Design review of a nanobody against a periplasmic or secreted lipoprotein

The site on this periplasmic or secreted lipoprotein poses a mixed chemical problem. A strand carrying both hydrophobic and small polar side chains lies beside a helix with aliphatic and charged residues. A binder has to cover the greasy parts while finding partners for any polar groups it takes out of water.

Target sequence: MPKLKVLSGVDLIKLFEDFGFSVISQKGSHIKILRLHQGERQVLVFPNHKEIDKGTLKAIYRQATKYIPESELKGQFYYE

Starting nanobody: QVQLVESGGGSVQAGGSLRLSCAASGNTDSLLFMGWFRQGPGKEREGVASILIEIDYTYYTDSVKGRFTISQDNAKNTIYLQMNSLKPEDTAMYFCAGVREGVFVPPLSTGYDYWGRGTQVTVSS

The two are predicted to dock like this:
């Protein structure tokens, strides 16, 4: 069974930049990222934590699959 | 309104070093990224290095990685560019730039909101 990686807010910035996102806001403990994809504004928000809690990380993954095919995203969040 | 003032440019022989400074003033609390850009003779302006201020996360164009370092002093609202192992192809006008929260600008793109007047860096062989 694939194991969820341990990721930080900074790790997620780097991860999502490979899919065309850029940071547009950093307020308090949360980071907001945006990409323009096929004329659509696509937004994700996640905490700026050194280690993101597993439940939260799974929720971020689920949100991101609205914009990024799961086949491309799974290996970024889960060990093979 | 943000004003950006660069300093530290000059002439240096290849292999030398320079340190650029950019002081920001005005409504600086709204800044998300600050960065360094350059425009060489006959070339388009290009991103060199930028920093996500709140979390100190840095970006570099490939040609300067390992040679240049961007850093900041938040107490002085100032960013720096330490340029080591300089090459003649680093010769350019260097600009400081900044972009506000809420604006979509990739970190090394030229779409920044605020620009300094530039400081010349000349590297002779």

Every structure and verdict on binding here comes from computation rather than measurement. Residues are numbered sequentially along each chain, not by an antibody scheme.

At the start, the binder's L32 in CDR1 and L52, E54 and I55 in CDR2 lie along target V23 to Q26. Binder Y57 and Y59 face the helix, where Y59 hydrogen-bonds to target E17. CDR3 adds hydrogen bonds from E101 and G102 and packing from F104.

Round 1 tries V103T/F104I, which is predicted to compromise binding. Binder V103 only grazes target I24, whereas F104 rests against target S22, I24, L34, R35 and L36. The variant has no reliable pose. Losing the broad ring is a plausible cause, but the two swaps cannot be separated.

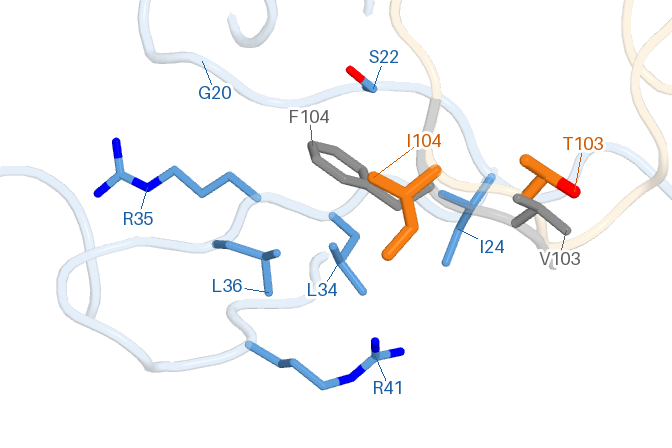
V103T/F104I near target S22, I24, L34, R35 and L36, with old side chains gray, new ones orange and target residues blue. These views use one predicted model apiece and draw its polar contacts as dashes; the description keeps to bonds found in a majority of the models.

Round 2, L32Q/I55V, is predicted to bind far less strongly than the start. Binder L32 spans target V23 to Q26, and I55 leans on Q26. The variant cannot be placed with confidence. An amide may suit the hydrophobic V23 and I24 poorly, and the shorter valine may also cost packing.

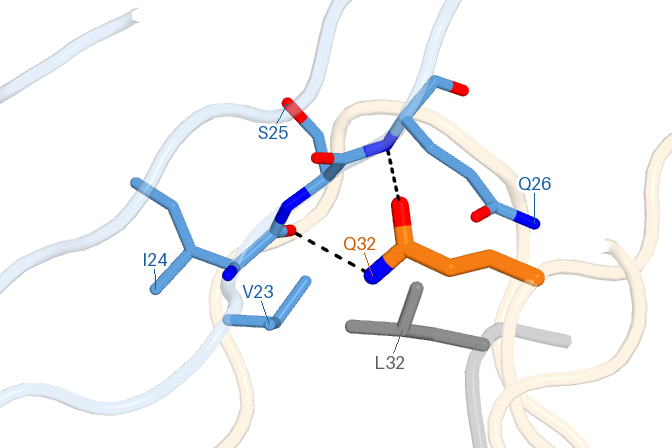
L32Q beside target V23, I24, S25 and Q26.

In round 3, Y57W/V103W, the modelled interaction is greatly weakened. Binder Y57 sits against V10 and I13 of the target helix, while V103 is marginal. No dependable pose emerges, so crowding by one or both indole rings is only a guess.

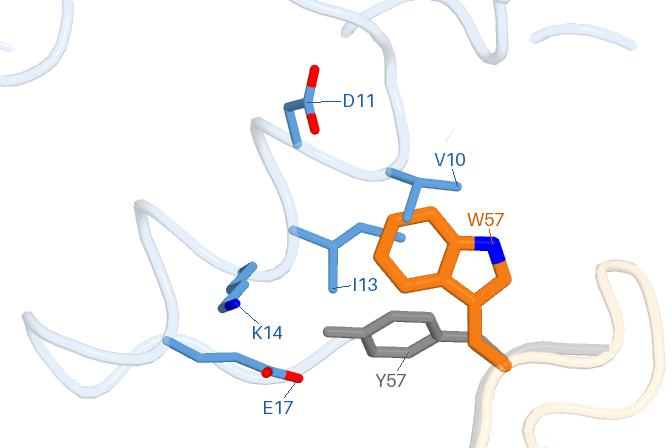
Y57W, laid onto the earlier design's pose, near target V10, I13, K14 and E17.

In round 4, L52F/E54D is expected to make the nanobody bind much worse. Binder L52 contacts target V23, and E54 contacts target Q26. One swap adds bulk and the other shortens an acid, but without a trustworthy pose neither can be singled out. The start remains the best design so far.

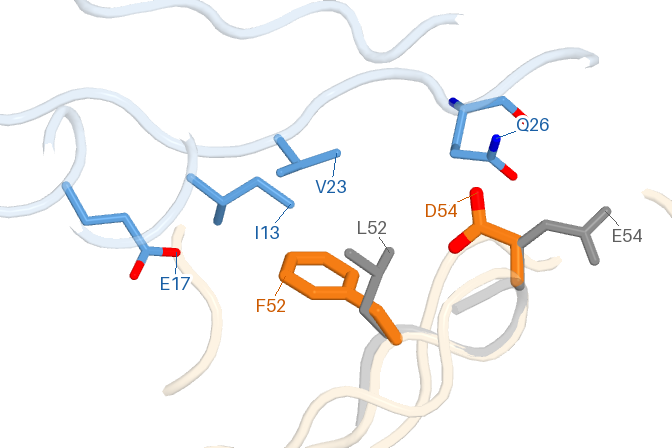
L52F/E54D, laid onto the earlier design's pose, near target I13, E17, V23 and Q26.

Round 5 is E54K, and its computed effect on binding is favorable. Like the glutamate, the lysine lies against target Q26, but it also hydrogen-bonds to that residue's backbone, and binder I55 gains contact with target I31. An amine can donate to a backbone carbonyl where a carboxylate cannot, which may explain the gain. E54K is carried forward.

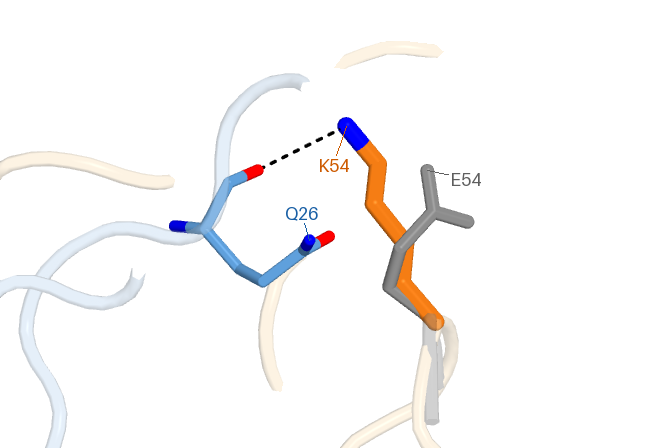
E54K beside target Q26.

The L32R variant of round 6 is expected to bind far more weakly than the best design so far. The leucine covers target V23, I24 and S25, and with arginine the binder finds no convincing pose. This single swap suggests that the patch takes a compact hydrophobe more readily than a long charged chain.

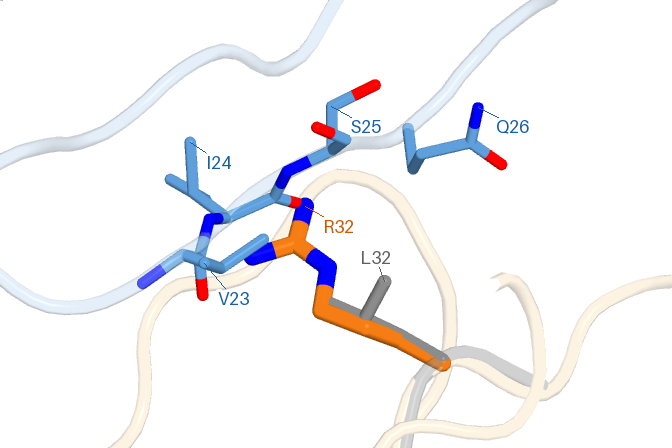
L32R, laid onto the earlier design's pose, beside target V23 to Q26.

Making F104N in round 7 is predicted to impair binding. Asparagine still reaches target I24 and L34 but gives up the ring's contacts with S22, R35 and L36. A small polar group seems to cover too little of this surface.

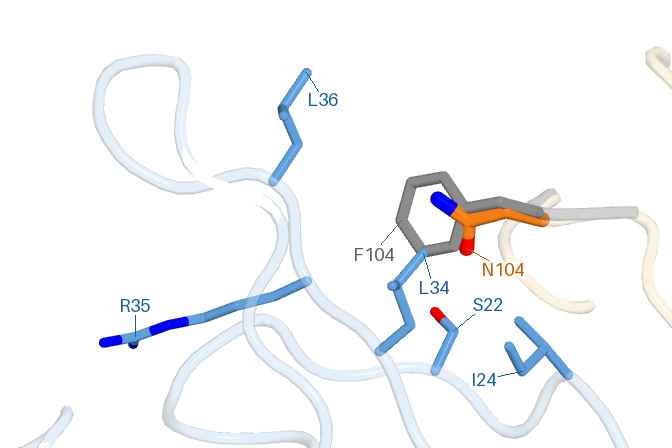
F104N among target S22, I24, L34, R35 and L36.

With F104V in round 8, the nanobody is predicted to bind much less strongly. Valine also keeps only target I24 and L34. In addition, binder F33 leaves target V23, and binder E101 loses its hydrogen bond to target S25. Hydrophobicity alone appears insufficient here, and the ring's reach may help seat the rest of the interface.

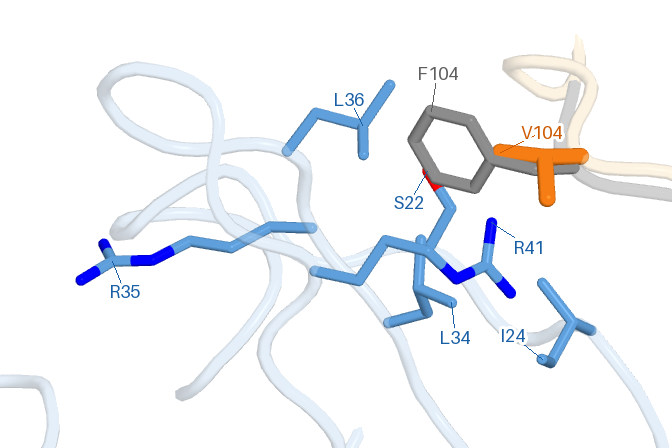
F104V among target S22, I24, L34, R35 and L36.

In round 9, F33I/L52Q, the computed interaction is sharply weakened. Both original binder residues press against target V23, and the variant has no settled pose. Changing both may strip the cover from that valine, though the share of each swap is unknown.

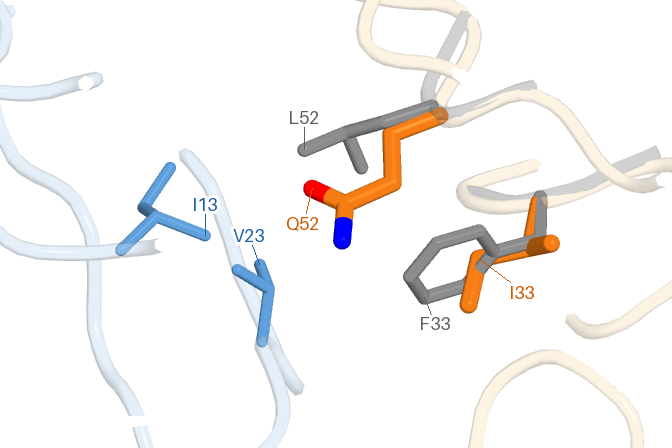
F33I/L52Q near target I13 and V23.

In round 10, V105S/P106Y is expected to make the nanobody bind better. The old residues merely brush target S22. Now the backbone of binder S105 hydrogen-bonds to S22, while Y106 lies over target G20 and S22 and bonds to the G20 backbone. The pair seems to extend the hold of CDR3 from the strand into the adjoining loop. Both swaps join E54K in the best design so far.

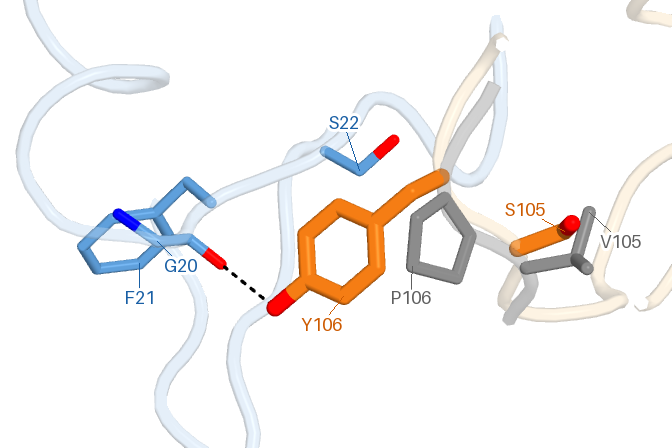
V105S/P106Y beside target G20, F21 and S22.

Round 11 is F33R/Y57L, and its predicted effect is favorable. Binder position 33 trades packing against target V23 for hydrogen bonds to target S22 and the V23 backbone, a role suited to arginine's reach and multiple donors. Binder L57 keeps the tyrosine's contacts with target V10 and I13. The new bonds offer an explanation, but neither swap is tested alone. Both are carried forward.

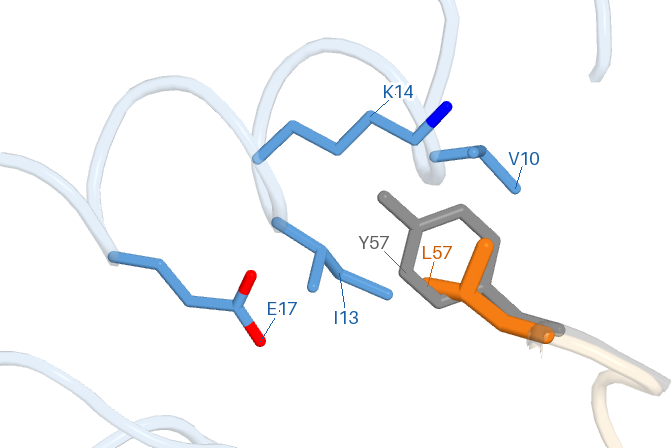
Y57L near target V10, I13, K14 and E17.

The K54R/P107V variant of round 12 is predicted to show weaker binding than the best design so far. Binder K54 by now only rests against target Q26, and arginine does the same. Either residue at binder position 107 just skims target E17 and S22, and binder F104 regains a lapsed contact with target I24. These contacts do not explain the decline.

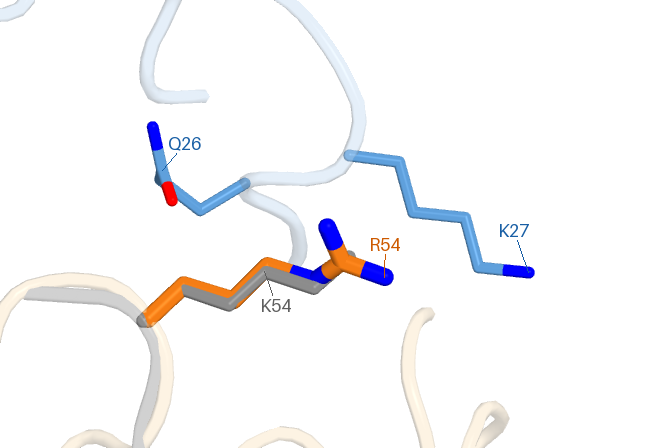
K54R beside target Q26 and K27.

Making G102K in round 13 is expected to compromise binding severely. The main-chain hydrogen bond to target I24 survives, binder I55 reaches target I13, and binder E101 gains a salt bridge with target K27. However, E101 loses its bond to target S25, and target S22 loses both its bond from binder R33 and its contact with F104. Fitting a side chain where glycine sat may shift the binder along the strand.

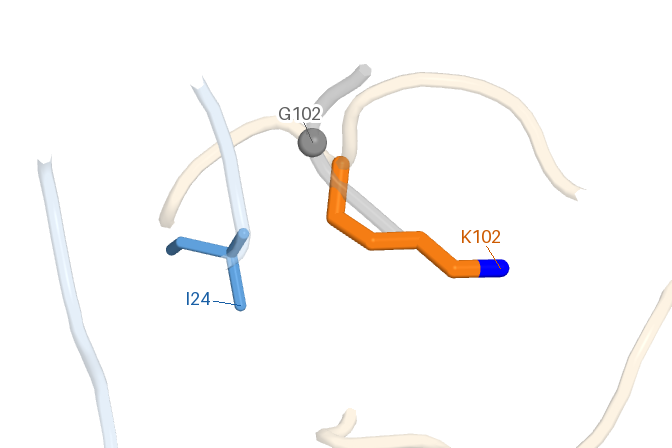
G102K beside target I24.

With F104G/Y106D in round 14, the nanobody is predicted to bind far less strongly. Glycine hardly reaches target S22 and I24, leaving L34 to L36 without the ring, and aspartate makes no lasting contact where tyrosine held target G20 and S22. Binder R33 loses its bond to S22, and E101 its bonds to target S25 and Q26. Removing both rings apparently loosens the surrounding polar contacts too.

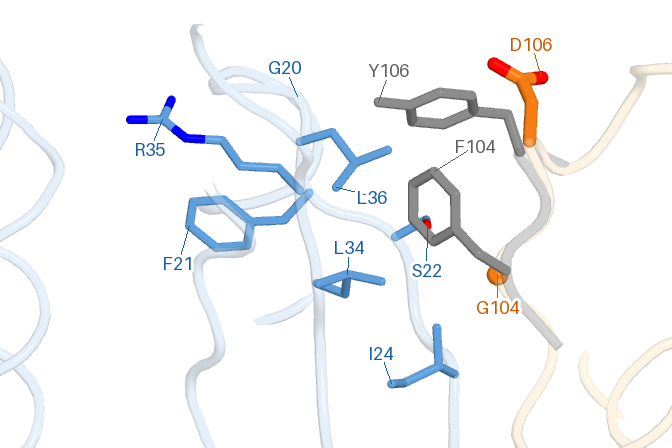
F104G/Y106D near target G20, S22, I24 and L34 to L36.

In round 15, Y106E, the modelled interaction is weakened. Glutamate abandons target G20 and only grazes S22. The hydrogen bonds from binder R33 to target S22 and V23 disappear, as does the one from binder S105 to S22. This suggests that the tyrosine supports a local network that a flexible acid cannot.

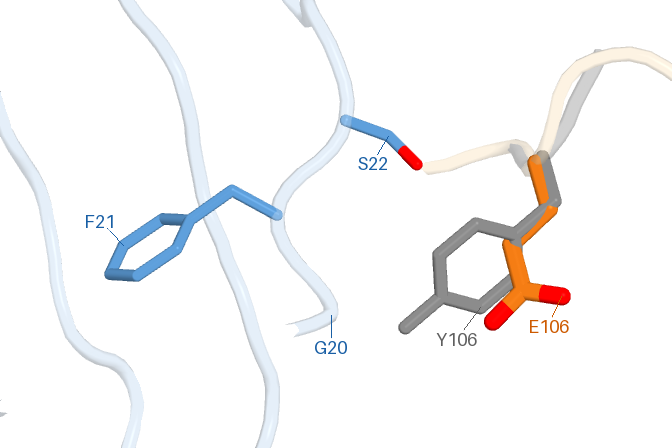
Y106E beside target G20, F21 and S22.

In round 16, L32Y/Y106H is expected to make binding much worse. Binder Y32 touches target V23 and I24 and adds a bond to the V23 backbone, but it drops S25, while H106 scarcely meets target G20 and S22. Binder R33 loses its own bond to V23, and K54 and I55 leave target Q26, although I55 picks up target I13. The larger residue at 32 may displace its neighbors, and histidine may be too short at 106.

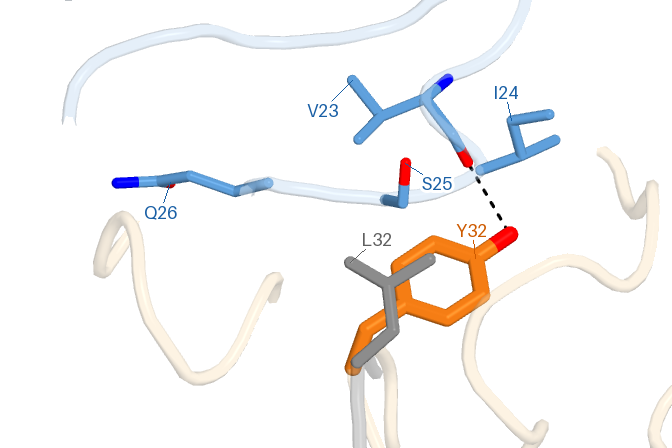
L32Y beside target V23, I24, S25 and Q26.

Round 17 is E101Q, and its computed effect on binding is essentially null. Glutamine keeps the hydrogen bond to the target Q26 backbone but loses the bond and packing with target S25. Neither the charge nor the S25 contact seems essential by itself. With no clear gain, E101 stays.

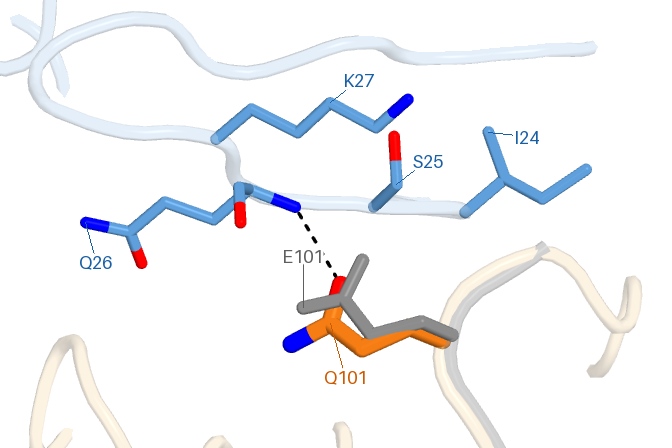
E101Q near target I24, S25, Q26 and K27.

The best design overall carries F33R/E54K/Y57L/V105S/P106Y. It is predicted to bind far better than the start, and its interface is modelled with confidence.

Final nanobody: QVQLVESGGGSVQAGGSLRLSCAASGNTDSLLRMGWFRQGPGKEREGVASILIKIDLTYYTDSVKGRFTISQDNAKNTIYLQMNSLKPEDTAMYFCAGVREGVFSYPLSTGYDYWGRGTQVTVSS

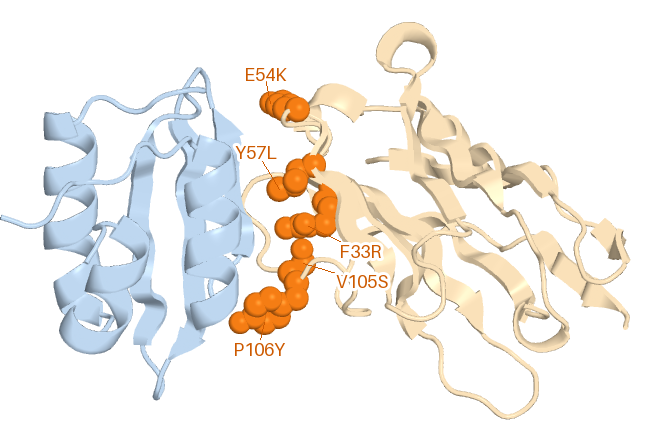
The whole final complex, with the target pale blue, the binder pale orange and side chains that differ from the start as orange spheres.

The predictions favor a binder that covers the hydrophobic side chains of the target strands while hydrogen-bonding to the backbone between target G20 and Q26. On the binder, that means a compact hydrophobe at 32, glycine at 102 against target I24, and a broad aromatic ring at 104 over target L34 to L36. Around target S22 they favor tyrosine at 106, alongside serine at 105 and arginine at 33, although the last two are supported only as parts of pairs. Lysine is preferred to glutamate at 54, beside target Q26, while 101 accepts an acid or an amide. Leucine at 57 is enough to contact the helix. Binder L52 and Y59 stay on target V23 and E17 respectively, but L52 is never varied alone and Y59 is untested.

The same predictions argue against a long charged side chain at 32 or 102, smaller residues at 104, and an acid at 106. They also give little reward for a new salt bridge or hydrogen bond that comes at the cost of several existing contacts along the strand.